Antibody Fv designs against the UPF0235 protein AF_2072

The starting design was an antibody Fv that sat across strand, helix and loop residues of AF_2072, a UPF0235 protein from Euryarchaeota. All structures and outcomes here came from computation, and none was measured in the laboratory.

Target sequence, possibly a single domain of the protein: MREAKDGVLISVHVSPGSKEVSFSYDEWRRAVEVRIKSPAKEGKANRELLGIFRQIFGEVELVSGEKSRSKVLKGKRE

Starting design: VH: QVQLVQSGAEVKKPGASVKVSCKASGYSFMISIMHWVRQAPGQGLEWMGYIMPAFGAIKYNEKFRGKATMTSDTSASTAYMELSSLRSDDTAVYYCARDSFNAGGFDYWGQGTTVTVSS VL: DIVMTQSPSTLSASVGDRVTITCKASQDISDRLAWYQQKPGKAPKLLISDATTLQSGVPSRFSGSGSGTEFTLTISSLQPDDFATYFCQQEDESPLTFGQGTKLEIK

Folding the sequences together gives this model.
Amino acid sequence: MREAKDGVLISVHVSPGSKEVSFSYDEWRRAVEVRIKSPAKEGKANRELLGIFRQIFGEVELVSGEKSRSKVLKGKRE
Amino acid sequence: QVQLVQSGAEVKKPGASVKVSCKASGYSFMISIMHWVRQAPGQGLEWMGYIMPAFGAIKYNEKFRGKATMTSDTSASTAYMELSSLRSDDTAVYYCARDSFNAGGFDYWGQGTTVTVSS
Amino acid sequence: DIVMTQSPSTLSASVGDRVTITCKASQDISDRLAWYQQKPGKAPKLLISDATTLQSGVPSRFSGSGSGTEFTLTISSLQPDDFATYFCQQEDESPLTFGQGTKLEIK
Repeated sequence: MREAKDGVLISVHVSPGSKEVSFSYDEWRRAVEVRIKSPAKEGKANRELLGIFRQIFGEVELVSGEKSRSKVLKGKRE
Repeated sequence: QVQLVQSGAEVKKPGASVKVSCKASGYSFMISIMHWVRQAPGQGLEWMGYIMPAFGAIKYNEKFRGKATMTSDTSASTAYMELSSLRSDDTAVYYCARDSFNAGGFDYWGQGTTVTVSS
Repeated sequence: DIVMTQSPSTLSASVGDRVTITCKASQDISDRLAWYQQKPGKAPKLLISDATTLQSGVPSRFSGSGSGTEFTLTISSLQPDDFATYFCQQEDESPLTFGQGTKLEIK
């Protein structure tokens, strides 16, 4: 995670199709590992991921990695 | 700028507990990762685990599971580590240290908190 | 757990000397290696991350090299401020582990 001009950039690695939502830090990837329940298709995983992060950070957008497990999200600075 | 200020030295009896604090300033505490590292007298450094305040995610080095409890208070920009059932071999300096993320390494460290456990 | 082994454990040197400290990992850690300097009674200070990346404010006489299992910290011309203990640390997998340290002493 790092500060940006108008928010914060968050590197995540997504594991879809999990039984429960969980978080850890992946030291090797230097990314937040996120397990989510949605399957990896038709944007379902992305919608769940964004919903979870919006509850934590408020405004959040997907910056990159729409079709990849490795994504970058941007949270708005309060 | 970035600063980590830890609570003061503690002297404890065996069987007691201690809670060390680490107050962060100069950066966004919520979106960070805080590590804890111990150093016994005259010894090397030992990684104890981390906390991710934004997610409430914690990873312990298995050696310290059950011994250490890591928590945080995002509103106070403060990380905590509690050591329970203290023994003499828990005597050490305990550091908090900020993960530098994609830059690698721990780029800022607290000044350390000395915990002494003696009869 | 990944064991990090430093050599030598103690190194005596004079101002102006070129010194080399080695760190070996028990398995391939690619470039996930940091170097720290620690002076008595102080917290460690990050010198180098990712094996070779010099941190801001660290003098250019410090350099790091290596990848895989063997890494080197070099001080090209030793200064009085450099007498300290040096630690390497791997960040490839949990638990994160440090080398046992190398004490650099004045000869």

Residues are numbered sequentially along each chain, not by an antibody scheme. The heavy chain covered a largely hydrophobic surface. In CDR-H2, heavy-chain F55 lay among the target's F23, V32, F53, I56 and F57, while in CDR-H1, heavy-chain M30 met target I56 and heavy-chain I31 met target V8 and F57. Heavy-chain I33, Y50, M52 and D99 surrounded the target's Y25. The light chain made mostly polar contacts with the target's E27, W28 and R30, including salt bridges to that arginine from light-chain D50 and E91.

1. With light-chain D50→T, computed binding went down relative to the starting design. The aspartate, in CDR-L2, had formed a salt bridge with the target's R30. Threonine can make hydrogen bonds but has no charge to pair with an arginine, so loss of the bridge was the likely cause. The mutant could not be placed reliably on the target, which left its contacts unknown.

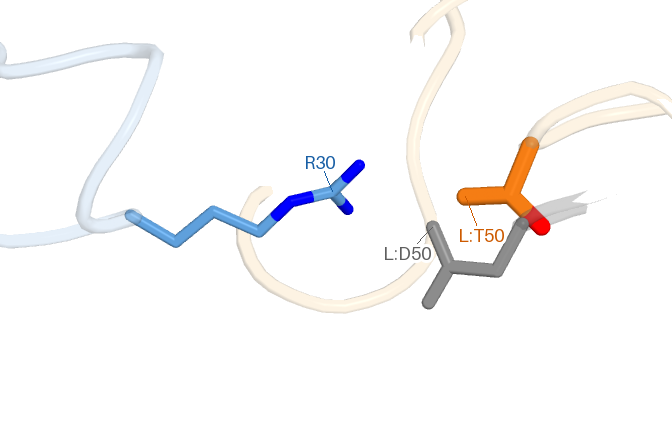
Light-chain D50→T beside target R30, with the old side chain in gray, the new one in orange and the target residue in blue. The close-ups each come from a single predicted structure, whose polar contacts are dashed; some don't hold up in repeat predictions, and the text doesn't count them.

2. Heavy-chain F55→I made the modelled interaction weaker than that of the starting design. The phenylalanine ring had spanned the target's strand residues F23 and V32 and its helix residues F53, I56 and F57. Isoleucine is also hydrophobic, but it is smaller and branches close to the backbone, so it probably could not fill the same space. No dependable structure of the new complex was available to confirm this.

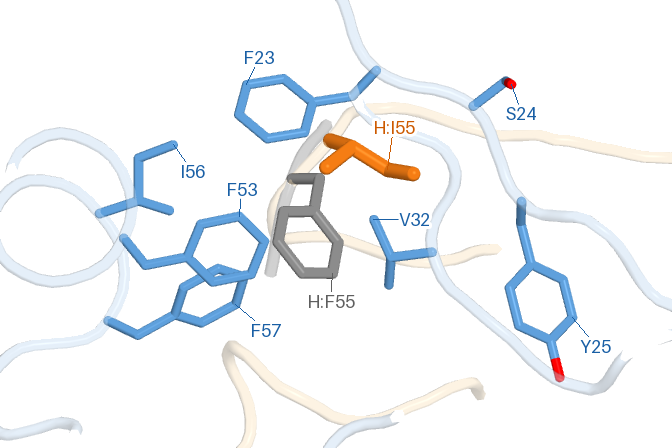
Heavy-chain F55→I among target F23, S24, Y25, V32, F53, I56 and F57.

3. The next design carried heavy-chain M52→F/A103→G, and its computed binding fell below that of the start. The CDR-H2 methionine had rested on the target's S24, Y25 and V32, whereas the CDR-H3 alanine had only grazed target R30. A rigid ring may have fitted less easily than methionine here, or glycine may have loosened CDR-H3. The mutations came together and the resulting pose was uncertain, so neither could be singled out.

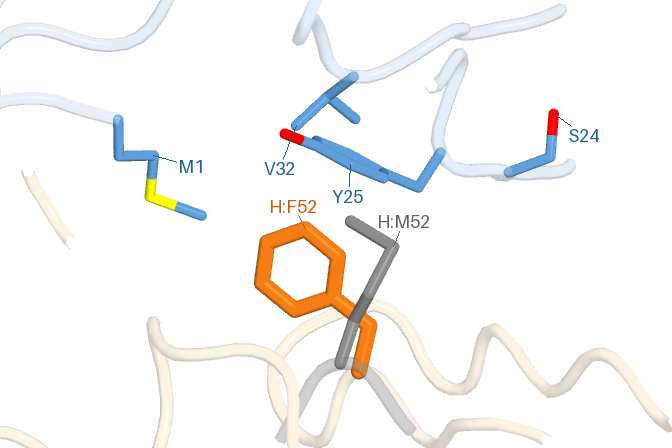
Heavy-chain M52→F with target M1, S24, Y25 and V32.

4. When heavy-chain F55→Y was made in the starting design, the modelled interaction got weaker. Tyrosine preserved the ring that had lain against the target's F23, F53, F57 and their neighbours, but added a hydroxyl, which is costly to bury without a hydrogen-bond partner. Where it would sit could not be established. Together with the isoleucine result, this suggested that the site preferred a side chain both aromatic and entirely nonpolar.

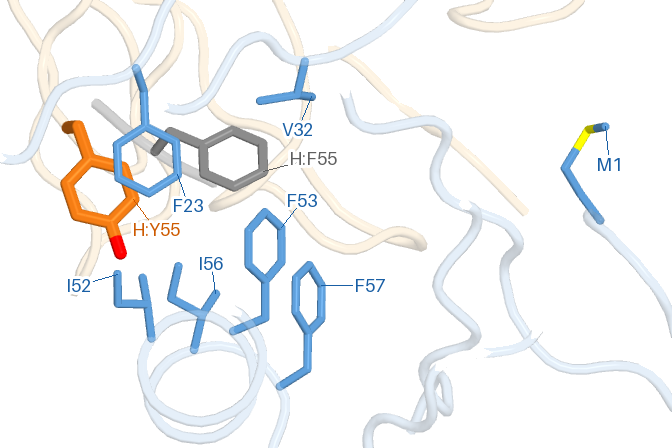
Heavy-chain F55→Y among target M1, F23, V32, I52, F53, I56 and F57.

5. Heavy-chain G104→W lowered computed binding, and the start remained the best design so far. This CDR-H3 glycine had made only marginal contact with the target's R30. Glycine fits tight spaces and allows backbone shapes that other residues resist, so the bulky tryptophan may have crowded the interface or distorted the loop. The prediction gave no trustworthy arrangement in which to check either idea.

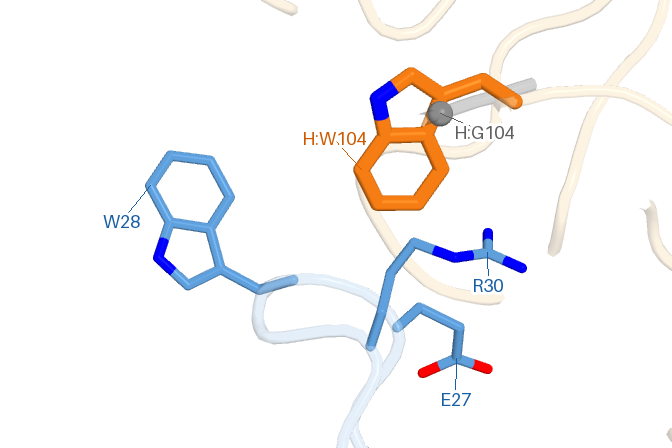
Heavy-chain G104→W near target E27, W28 and R30.

6. Light-chain D92→Y sent computed binding far above that of the starting design. The CDR-L3 aspartate had hardly reached the target's W28, whereas the tyrosine lay against it, and light-chain S30 and R32 now closed against the same tryptophan. An aromatic ring offers an indole a broad surface that a small charged group cannot, which probably explained the gain. The salt bridge from light-chain E91 to target R30 was lost in the process. This became the best design so far, and the tyrosine was carried forward.

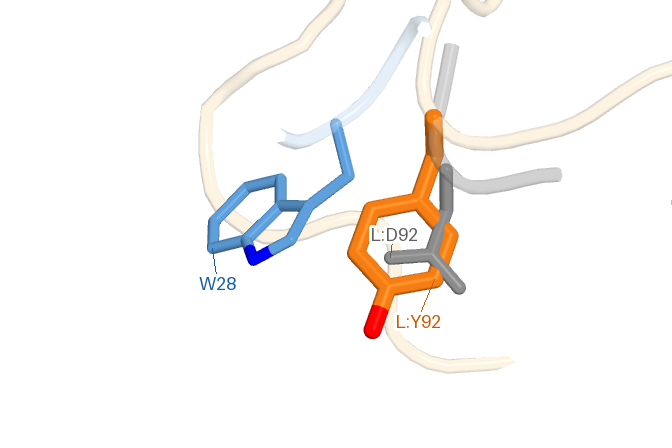
Light-chain D92→Y beside target W28.

7. Adding heavy-chain F101→M to design 6 made the modelled interaction stronger. In that design the CDR-H3 phenylalanine had touched the target's M1 and Y25, and its backbone had hydrogen-bonded to target R30. Methionine retained the contact with M1 and the backbone bond. Its flexible side chain may have settled more comfortably, but no new contact accounted for the improvement. The mutation was kept.

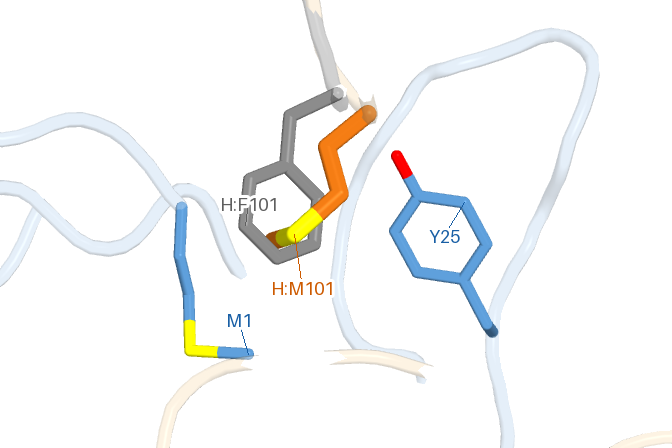
Heavy-chain F101→M with target M1 and Y25.

8. Heavy-chain N102→D left computed binding about level with design 7. Both residues at this CDR-H3 position hydrogen-bonded through their backbone to the target's R30, and aspartate added a salt bridge to target R2. Charged groups must shed water to pair, and that cost may have cancelled the attraction. Design 7 remained the best design so far.

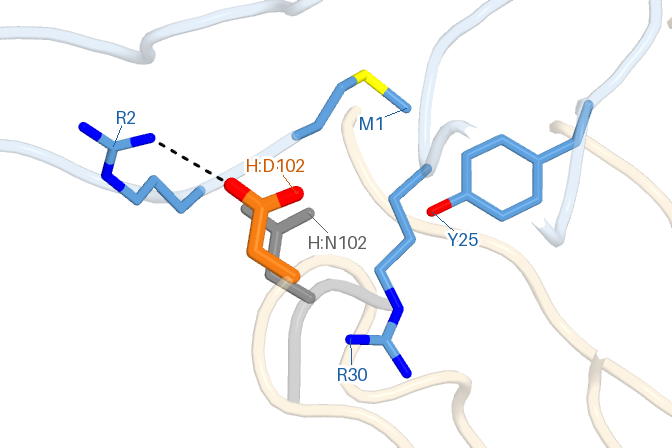
Heavy-chain N102→D with target M1, R2, Y25 and R30.

9. The modelled interaction became much weaker when design 7 received heavy-chain Y50→W / light-chain R32→Q / light-chain L96→K. The CDR-H2 tyrosine had lain against the target's Y25 and hydrogen-bonded to its backbone. The CDR-L1 arginine had bonded to the backbone of target W28 and leaned on W28 and R30, and the CDR-L3 leucine had touched target E27. The mutations thus put several neighbouring contacts at risk through changes in size and charge. No reliable pose emerged, and the loss could not be assigned to any one of them.

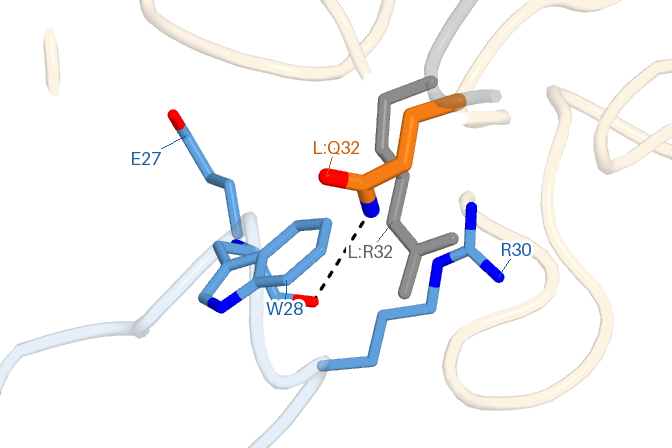
Light-chain R32→Q near target E27, W28 and R30.

10. Heavy-chain M30→F / heavy-chain A57→I / light-chain S94→A raised computed binding over design 7. In CDR-H1, phenylalanine met the target's I56 as methionine had. In CDR-H2, alanine had reached only target F23, while the larger isoleucine extended along the strand to S24 and Y25. In CDR-L3, removing the serine hydroxyl cost a hydrogen bond to target E27, but heavy-chain Y50 now touched and bonded to that glutamate, giving up its bond to the backbone of target Y25. Heavy-chain M52 also exchanged target S24 for M1. Fuller coverage of the strand was a plausible reason for the gain, though no mutation was tested alone. All three were carried forward.

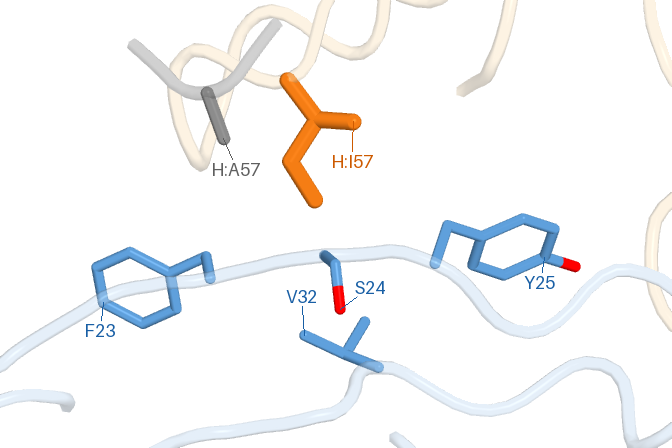
Heavy-chain A57→I with target F23, S24, Y25 and V32.

11. After light-chain R32→M, the modelled interaction was about as strong as in design 10. Methionine still lay against the target's W28 and R30, and it removed a positive charge from beside that arginine. However, the hydrogen bond to the backbone of target W28 disappeared, as did the backbone bond from heavy-chain M101 to target R30 and the contact of light-chain L96 with target E27. Relief of repulsion may have balanced these losses. The mutation was not kept.

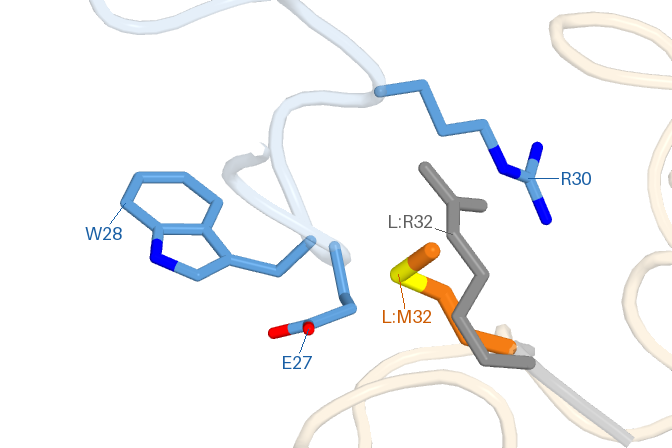
Light-chain R32→M near target E27, W28 and R30.

12. Combining heavy-chain F30→L / heavy-chain M101→F / light-chain R32→D took computed binding far below that of design 10. Leucine touched the target's F57 in place of I56. The restored phenylalanine met target M1 and E3 but lacked the backbone bond to target R30. Aspartate formed a salt bridge with that arginine but gave up the contacts with target W28, and light-chain L96 came away from target E27. The new charge pair apparently did not make up for the lost packing and hydrogen bonds, although each mutation's share was unknown.

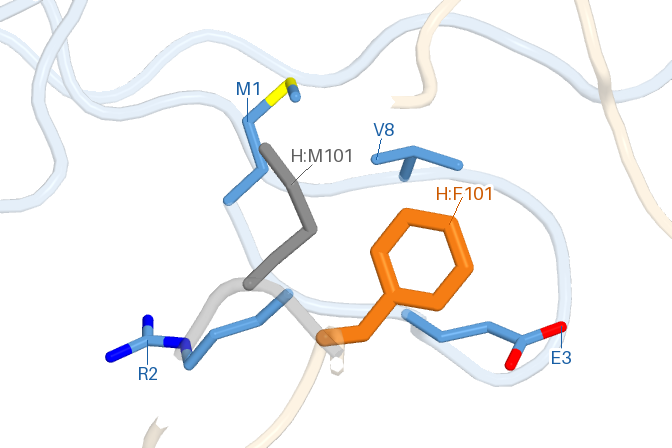
Heavy-chain M101→F with target M1, R2, E3 and V8, the old binder laid onto the new pose.

13. Light-chain E91→H made no appreciable difference to computed binding. In the best design so far, this CDR-L3 glutamate only brushed the target's E27, W28 and R30, and histidine merely skimmed E27. The position had lost its salt bridge in design 6, so there was probably little left to disturb. The glutamate stayed.

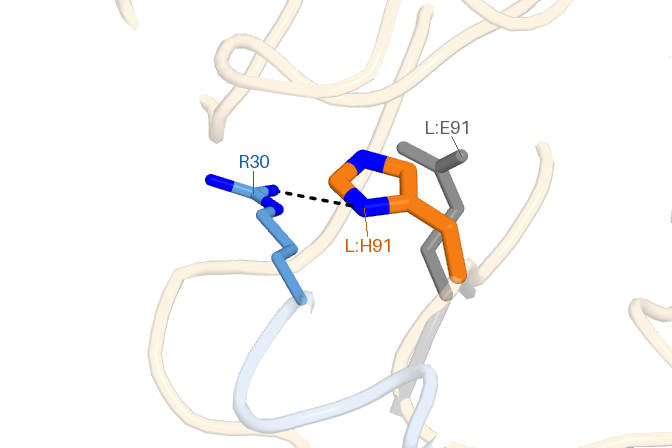
Light-chain E91→H near target R30.

14. With light-chain T53→S, the modelled interaction held steady against design 10. Neither residue at this CDR-L2 position made lasting contact with the target, so removing a methyl group presumably changed little at the interface. The threonine was retained.

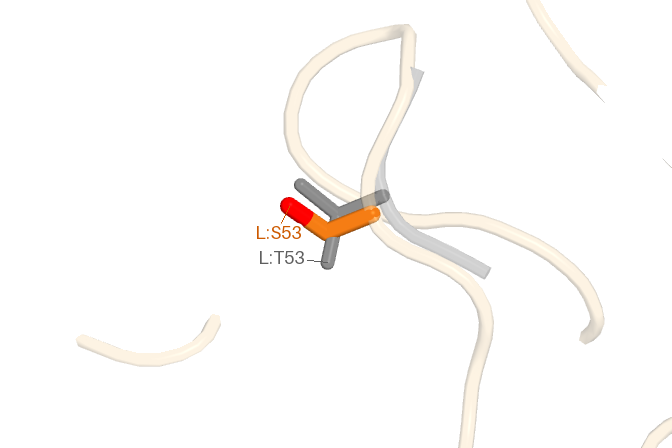
Light-chain T53→S, with no target residue close enough to be drawn.

15. Heavy-chain M52→F/N102→D strengthened the modelled interaction relative to design 10, and both mutations were kept. Phenylalanine covered the target's M1, Y25 and V32, as methionine had. Aspartate preserved the backbone bond to target R30, and also touched target M1 and hydrogen-bonded to its backbone. Heavy-chain I31 gained contact with that same methionine, while heavy-chain I57 lost target Y25. A closer fit around target M1 may have produced the gain. The aspartate alone had been neutral in design 8, and the phenylalanine had been part of the unfavorable pair in design 3, so the benefit may have depended on their combination or on the mutations accumulated since.

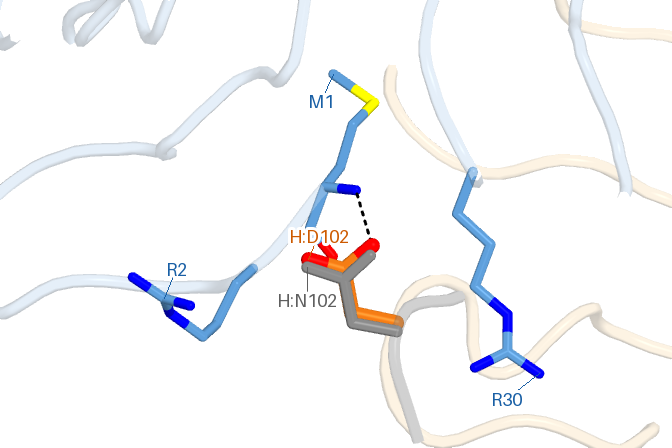
Heavy-chain N102→D with target M1, R2 and R30.

Design 15 was the best overall, with predicted binding far stronger than at the start and a confidently modelled interface. It carried heavy-chain M30→F/M52→F/A57→I/F101→M/N102→D and light-chain D92→Y/S94→A.

Final design: VH: QVQLVQSGAEVKKPGASVKVSCKASGYSFFISIMHWVRQAPGQGLEWMGYIFPAFGIIKYNEKFRGKATMTSDTSASTAYMELSSLRSDDTAVYYCARDSMDAGGFDYWGQGTTVTVSS VL: DIVMTQSPSTLSASVGDRVTITCKASQDISDRLAWYQQKPGKAPKLLISDATTLQSGVPSRFSGSGSGTEFTLTISSLQPDDFATYFCQQEYEAPLTFGQGTKLEIK

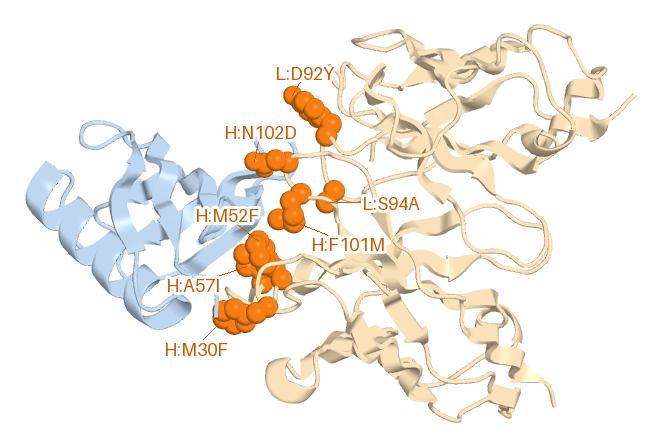
The whole final complex, with the target in pale blue, the binder in pale orange and the side chains that differ from the start as orange spheres.

Against this target, the predictions favored a heavy chain that covered the hydrophobic strand and helix surface with closely fitting nonpolar side chains. Heavy-chain F55 was central, lying among target F23, V32, F53, I56 and F57. Heavy-chain F30, I31, I33, F52 and I57 extended the coverage, though their individual contributions were not isolated, and heavy-chain Y50 supplied a ring for target Y25 and a hydrogen bond for target E27. Beside target M1, methionine was preferred to phenylalanine at heavy-chain 101, and aspartate at heavy-chain 102 was favored in company with heavy-chain F52.

On the light chain, the predictions favored an aromatic residue at position 92 against target W28, where tyrosine gave the largest gain from a single mutation, and an acidic residue at position 50 to pair with target R30. Light-chain position 32 accepted either arginine or methionine, both long enough to lie along target W28 and R30.

The predictions argued against a smaller or more polar side chain at heavy-chain 55, great bulk at heavy-chain 104 and removal of the charge at light-chain 50. They also gave little reason to trade packing for extra salt bridges, since neither design that added one improved computed binding.